# Editing a minibinder against Vibrio cholerae BamE

The target was BamE from Vibrio cholerae serotype O1, part of the machinery that assembles outer membrane proteins. Its binding site combined β-strands, neighbouring loops and a short helical stretch.

Target sequence, possibly a single domain: CSLLERLVYRIDINQGNYVDQQSVDQLKFGMSKDQVRFVLGSPMLVENGYPDTWYYIYHHTQGHNDPVQKNLIVKFNDGGKLVNVAGDFPAGDSFFEGVN

Starting minibinder, 81 residues: HDEDDEEDEEAIMRRMARSSDHRSFARNVARAAKKNPNFSEATLERMVREFINSFKDLKNKELDVRVFLRILKAIVKKVRQ

In silico complex, binder last:
């Protein structure tokens, strides 16, 4: 199936969740874990003993260029509410406007 | 006693400066304050309290809130100049 192989060869290969700055810009201070999962999908890594820190690892290969890896880290407080965004993606401009 | 708590404010500031969580939060605040004139100090205080609540082993959360809020207010003032 040479057409399918050519399409696969031309498509950037994303590993893990589809995290980009547009998705991060939708995050609001105070979001629940369910709301964050709706926006970003399930986290790729949650360490034992750290259930309130979620890691998203974006690994992107553009054709035969060197891979690009970016990390997104989100942190929740004891009430399960989003309180910080860290890593290679700053929080969006509306992050501190929060949820109701 | 008129000056010290169990961990003084300078020690708290040094701990916060070493913390990637606190630096990331401060960066996010600076960006929001620069771009959003409606970002108020009352909103900042509420959010700092929620952020500080995410740390489980603090001896005096209220002192941490006070110190961090002072730092962030200074940052907000600077970026709005």
């Amino acid at each position: 199936c040479s057409l399918l192989e050519r399409l696969v060869y031309r498509i950037d290969i994303n590993q893990g969740n589809y995290v980009d700055q547009q998705s991060v810009d939708q995050l609001k201070f105070g979001m629940s874990k369910d709301q964050v999962r709706f926006v970003l999908g399930s986290p790729m890594l949650v360490e034992n003993g750290y259930p309130d820190t979620w890691y998203y690892i974006y690994h992107h290969t553009q054709g035969h260029n060197d891979p690009v890896q970016k990390n997104l880290i989100v942190k929740f407080n004891d009430g399960g509410k989003l309180v910080n965004v860290a890593g290679d993606f700053p929080a969006g401009d509306s992050f501190f406007e929060g949820v109701n | 006693h008129d000056e010290d708590d169990e961990e003084d404010e300078e020690a708290i500031m040094r701990r916060m400066a070493r913390s990637s969580d606190h630096r990331s939060f401060a960066r996010n605040v600076a960006r929001a304050a620069k771009k959003n004139p409606n970002f108020s100090e009352a909103t900042l205080e509420r959010m700092v309290r929620e952020f500080i609540n995410s740390f489980k082993d603090l001896k005096n959360k209220e002192l941490d809130v006070r110190v961090f809020l002072r730092i962030l207010k200074a940052i907000v003032k600077k970026v709005r100049q």

The binder initially used its first two helices to cover a surface including target F29, K75, N84 and F96. Each mutant was made from the best design so far, called the current lead. Every structure, and every gain, loss or lack of change described here, was computed rather than measured.

## D21L+T43K

Binder D21, in helix 1, formed a salt bridge with target K75 and a backbone hydrogen bond to target N84. Binder T43, in helix 2, grazed target F96. With D21L+T43K on the binder, predicted binding went up against the starting design, and this mutant became the current lead.

L21 kept the backbone bond and rested against target K75, while K43 hydrogen-bonded to the backbone of target E97. The salt bridge appeared dispensable, perhaps because leucine can lie along lysine's hydrocarbon stem, but neither edit could be credited separately.

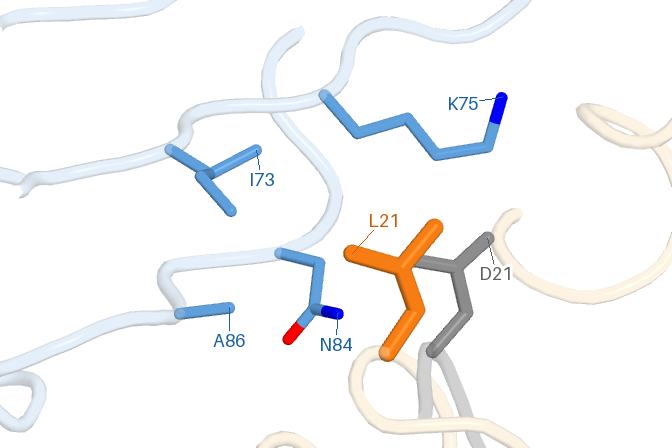
D21L with target I73, K75, N84 and A86, showing the old side chain in gray, the new one in orange and target residues in blue. In every panel, a dashed line is a polar contact in that particular model; the discussion ignores those that don't recur across predictions.

## N28K+V29W

In helix 1, binder N28 hydrogen-bonded to the backbone of target V85 and A91, and both it and binder V29 touched target F96. Versus the current lead, N28K+V29W was predicted to bind far worse.

The complex could not be modelled reliably. The larger side chains may have crowded a close fit, and lysine cannot reproduce asparagine's ability to both donate and accept hydrogen bonds.

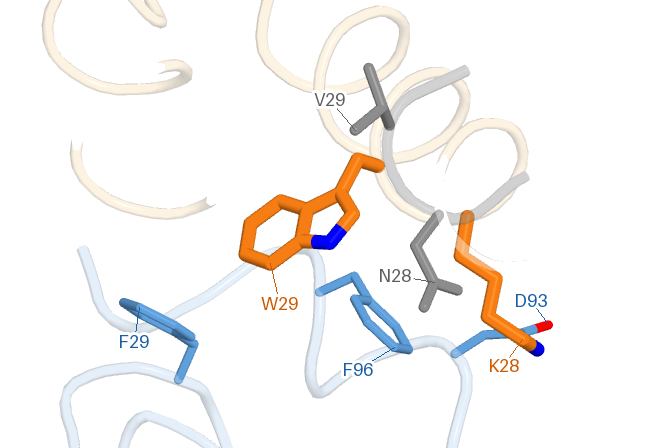
N28K+V29W with target F29, D93 and F96, the old binder overlaid on the new pose.

## A17R+E50A+L58I

Binder E50, in helix 2, touched target F29 and hydrogen-bonded to target N77. Binder A17 in helix 1 and L58 in a loop had no lasting target contacts. The prediction for this mutant was slightly reduced binding.

A50 still met target F29 and reached N77 through its own backbone, while R17 and I58 stayed unengaged. Hydrogen bonds to target E97 disappeared as bonds formed elsewhere, leaving no clear cause for the dip.

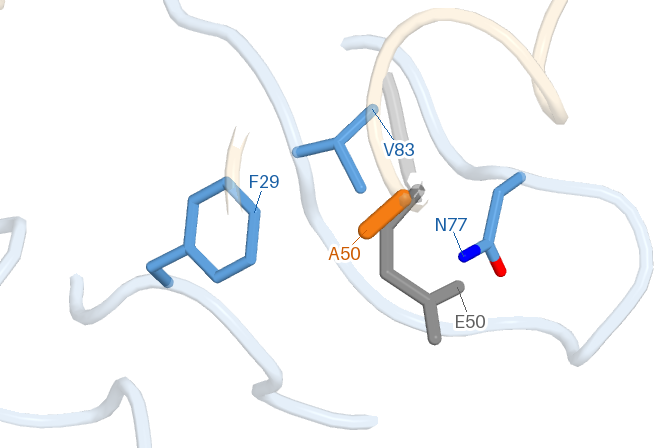
E50A with target F29, N77 and V83.

## K35N

Binder K35, late in helix 1, lay against target D93. With K35N on the binder, predicted binding stayed flat, and the current lead was retained.

Asparagine maintained the contact, suggesting that a positive charge was unnecessary here despite the acidic neighbour.

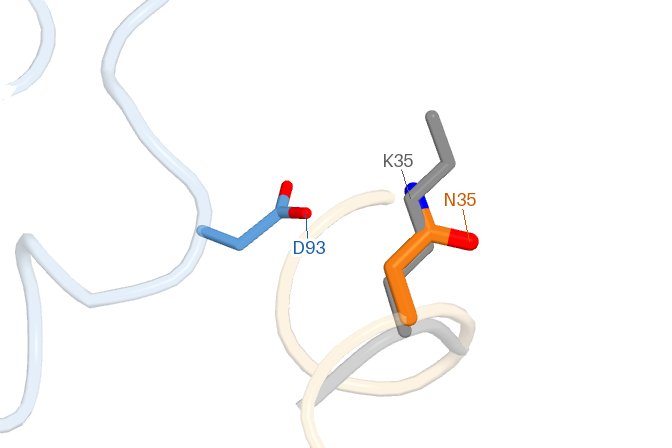
K35N with target D93.

## A17R+M47A+E50A

Binder M47, in helix 2, sat against target F29 and F96. Binder E50 contacted target F29 and N77, while binder A17 had no regular partner. Versus the current lead, this mutant was predicted to bind slightly better, and all three edits were carried forward.

Both alanines preserved the aromatic contacts, and R17 remained unengaged. Elsewhere, binder R27, N28 and R31 gained interactions with target P90, N84 and D93, respectively. Smaller side chains may have let the helices settle more favorably, although no edit was isolated.

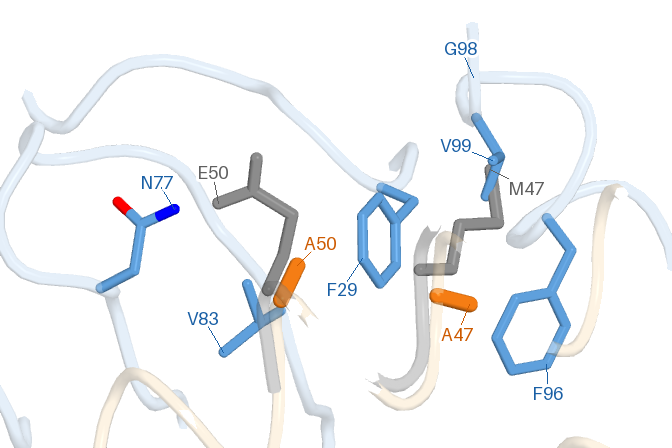
M47A+E50A with target F29, N77, V83, F96, G98 and V99.

## H22Y+K43T+A47M

Binder H22, in helix 1, lacked a steady partner. Binder K43 now touched target V99, and binder A47 met target F29 and F96. The prediction for H22Y+K43T+A47M was greatly reduced binding.

Y22 stayed unengaged, T43 kept its contact, and M47 additionally reached target V99. However, binder R27 lost target G87 and P90, and binder N28 lost its bond to target N84. Methionine's bulk may have shifted helix 1, but the other edits could also have contributed.

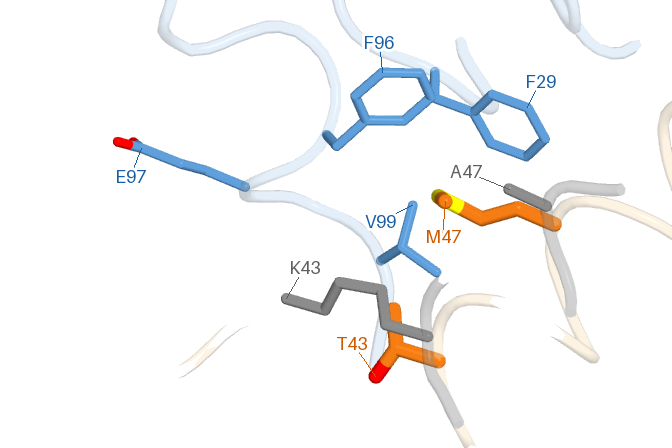
A47M+K43T with target F29, F96, E97 and V99.

## S24L+N28F

In helix 1, binder S24 touched target A86 and hydrogen-bonded to the backbone of target G87. Binder N28 bonded to target N84, V85 and A91. With S24L+N28F on the binder, predicted binding fell far below that of the current lead.

No dependable arrangement emerged. Neither new side chain can form those hydrogen bonds, and their bulk probably fitted poorly so near the target backbone.

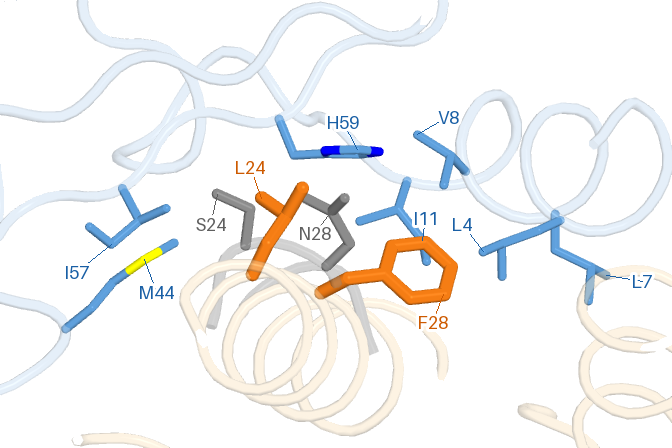
N28F+S24L with target L4, L7, V8, I11, M44, I57 and H59, the old binder overlaid on the new pose.

## R27K

Binder R27, in helix 1, hydrogen-bonded to the backbone of target G87 and leaned on target P90. Versus the current lead, R27K was predicted to bind about equally well and was not kept.

K27 made no persistent contact, while binder K56 gained a salt bridge to target D52. Either the arginine's contacts mattered little or changes elsewhere compensated.

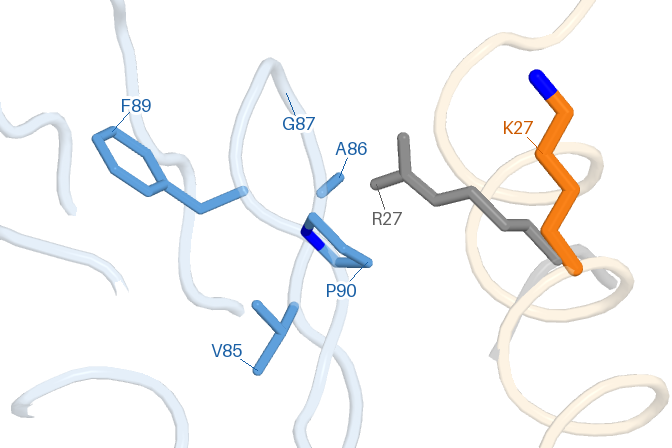
R27K with target V85, A86, G87, F89 and P90.

## H22R+K59R

Neither binder H22 in helix 1 nor binder K59 in a loop regularly touched the target. The prediction for H22R+K59R was reduced binding.

Neither arginine found a partner. Binder R27 lost its contacts, while an earlier part of the binder met target L3 and R6. This suggested a shifted pose, but contacts at the edited positions did not explain it.

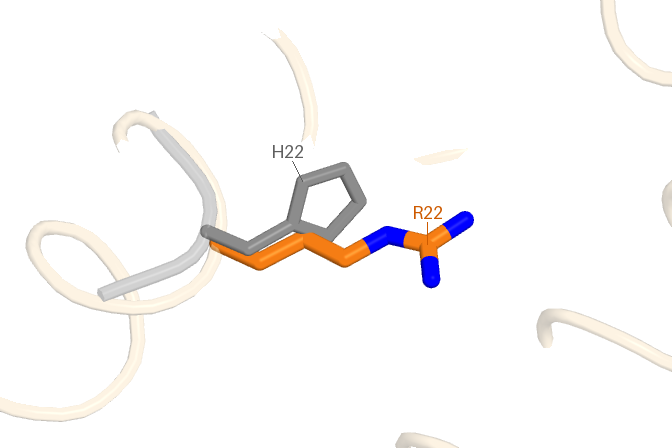
H22R, with no target residue near enough to draw.

## R31W+S54T

Binder R31, in helix 1, touched target P90 and formed a salt bridge with target D93. Binder S54, in helix 2, touched target N77 and made a backbone hydrogen bond to target K75. With R31W+S54T on the binder, predicted binding was level with the current lead, which stayed.

W31 lay against target D93 and hydrogen-bonded to it, while T54 touched target K75 and N77. These contacts may have offset the lost salt bridges to target D93.

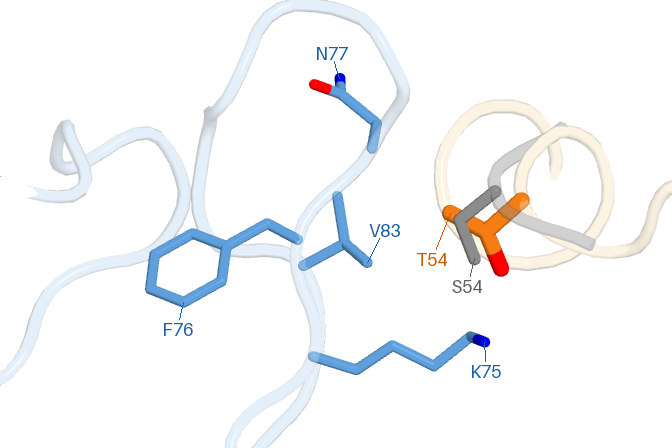
S54T with target K75, F76, N77 and V83.

## R46W

Binder R46, in helix 2, rested against target N100 and hydrogen-bonded to its backbone. Versus the current lead, R46W was predicted to bind worse.

W46 touched target V99 instead, without the hydrogen bond. A flexible, positively charged donor probably suited this polar end of the target chain better than a rigid ring.

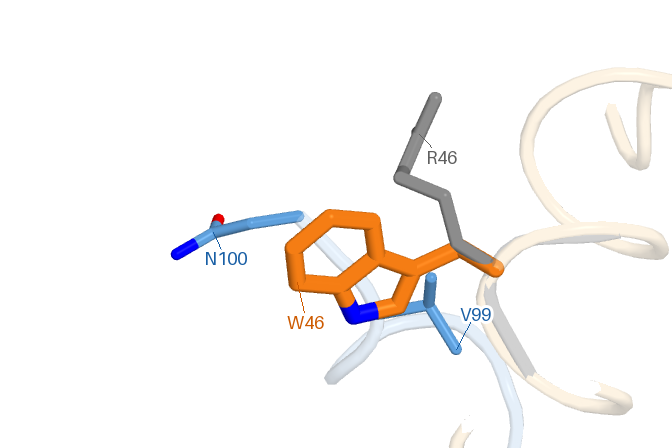
R46W with target V99 and N100.

## F25R+A47L+F55E

Binder F25 in helix 1 contacted target N84 and F96, binder A47 met target F29 and F96, and binder loop residue F55 lay against target K75. The prediction for this mutant was sharply reduced binding.

Its placement was too uncertain to assign contacts. Replacing aromatic rings with charges while enlarging position 47 plausibly disrupted hydrophobic packing, though the blame could not be divided.

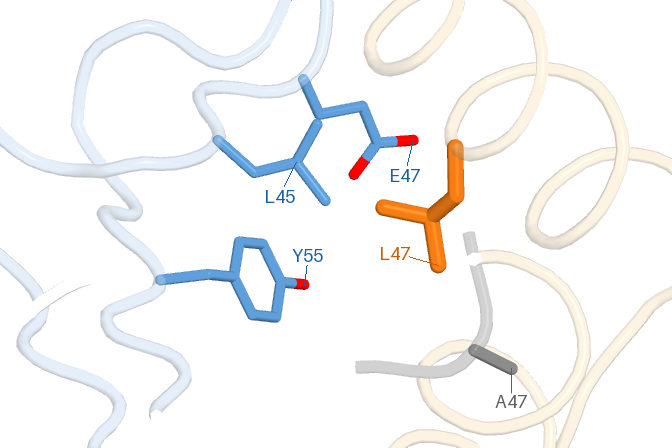
A47L with target L45, E47 and Y55, the old binder overlaid on the new pose.

## F51W

Binder F51, in helix 2, touched target N84. With F51W on the binder, predicted binding was essentially unchanged, so the current lead stood.

W51 spread across target K75, V83 and N84, but binder R27 lost its contacts and binder R31 its salt bridge. There seemed to be room for a larger ring, without any net benefit.

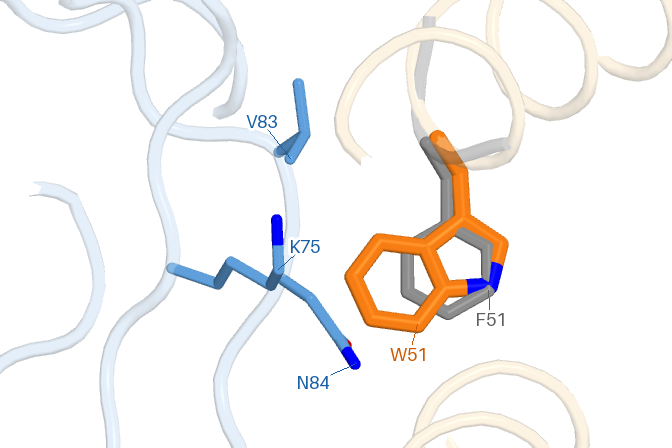
F51W with target K75, V83 and N84.

## S20I

Binder S20, in helix 1, had no consistent target contact. Versus the current lead, S20I was predicted to bind slightly better and was carried forward.

I20 only brushed target I73 and A86. Binder R17 gained a salt bridge to target E47, while those to target D93 disappeared. Isoleucine may have added a little hydrophobic cover, though such faint contact made that explanation tentative.

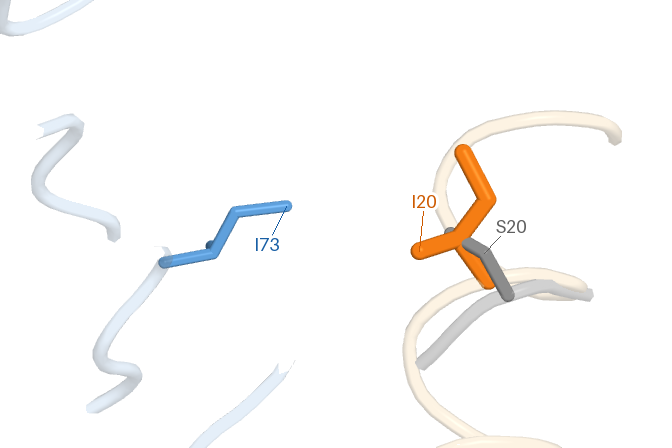
S20I with target I73.

## F39L+A47N

Binder F39, in the loop between the first two helices, rested on target F96, while binder A47 touched target F29 and F96. The prediction for F39L+A47N was reduced binding.

L39 scarcely reached target F96, and N47 remained against both rings. A looser fit at position 39, a polar amide in hydrophobic surroundings, or both could explain the decline.

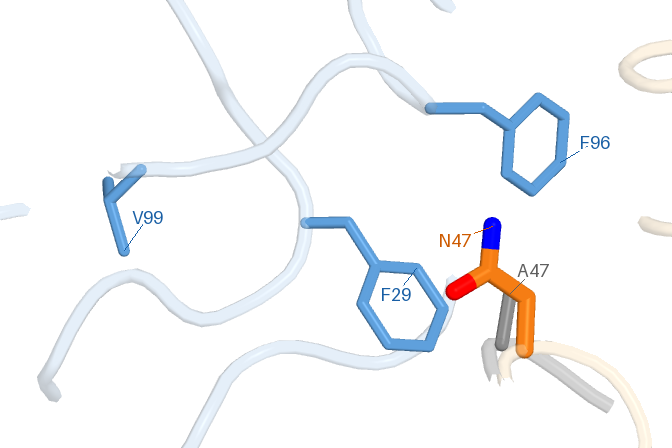
A47N with target F29, F96 and V99.

## K43T

Binder K43, in helix 2, lay against target V99. With K43T on the binder, predicted binding was flat against the current lead, and lysine was retained.

Threonine also touched target V99, suggesting that this contact needed neither lysine's length nor its charge.

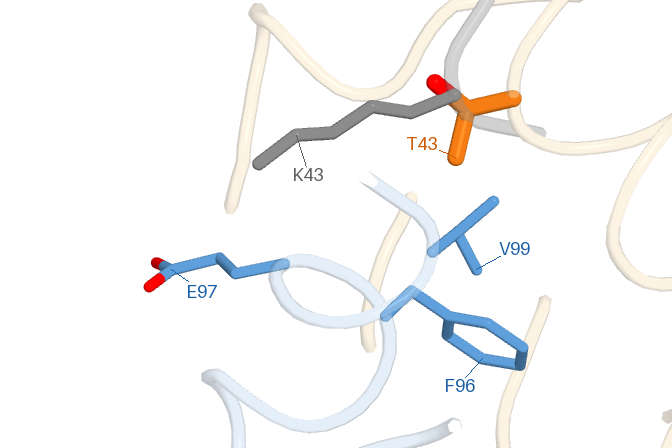
K43T with target F96, E97 and V99.

## L21D+K43T+A50E

These edits restored starting residues. Binder L21 contacted target K75 and N84, binder K43 touched target V99, and binder A50 touched target F29. Versus the current lead, the mutant was predicted to bind about equally well and was not adopted.

D21 kept only the backbone bond to target N84, T43 still met target V99, and E50 touched target F29 and regained its bond to N77. These positions appeared tolerant in this background, although opposing effects might have cancelled.

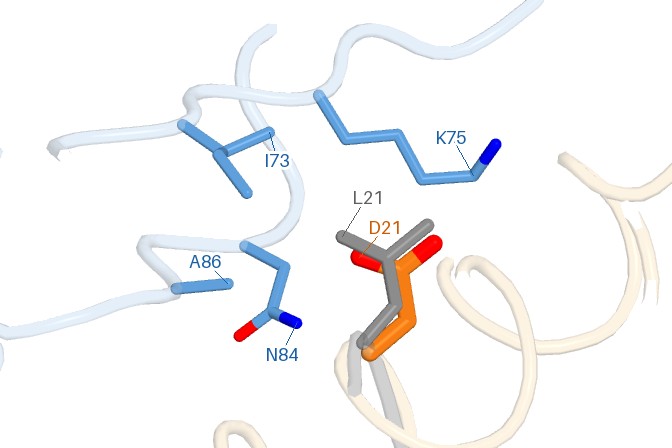
L21D with target I73, K75, N84 and A86.

## The final design: A17R+S20I+D21L+T43K+M47A+E50A

The best design overall was the lead established by S20I. It was predicted to bind far better than the starting binder, and its interface was modelled with confidence.

Final sequence: HDEDDEEDEEAIMRRMRRSILHRSFARNVARAAKKNPNFSEAKLERAVRAFINSFKDLKNKELDVRVFLRILKAIVKKVRQ

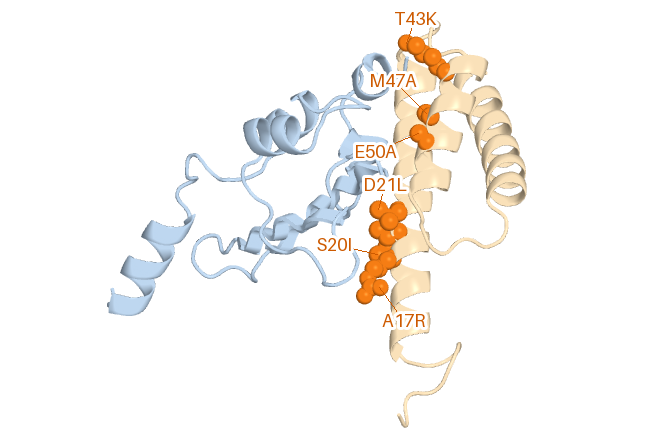
The whole final complex, with the target in pale blue, the binder in pale orange and side chains that differ from the start as orange spheres.

## What this target wants from a binder

The predictions favored hydrophobic cover over target F29 and F96, supplied by binder F25, V29, A32, F39, A47 and A50. They pointed toward aromatic rings at binder positions 25 and 39 and a small nonpolar residue at 47, although these were only ever changed alongside other positions.

They also favored keeping compact polar side chains at binder S24 and N28, which bonded to the target between N84 and A91, and a flexible donor at binder R46 facing target N100. Isoleucine at binder position 20 gave a slight predicted gain. Binder positions 21, 27, 31, 35, 43, 50, 51 and 54 each accepted an alternative with little net change, so an extra contact or salt bridge did not necessarily improve predicted binding.

The predictions argued most strongly against combinations that put bulk at binder positions 24, 28 and 29, enlarged position 47, or replaced F25 and F55 with charges. They also disfavored tryptophan at binder position 46, and both mutants that replaced binder H22, even though that residue had no steady contact with the target.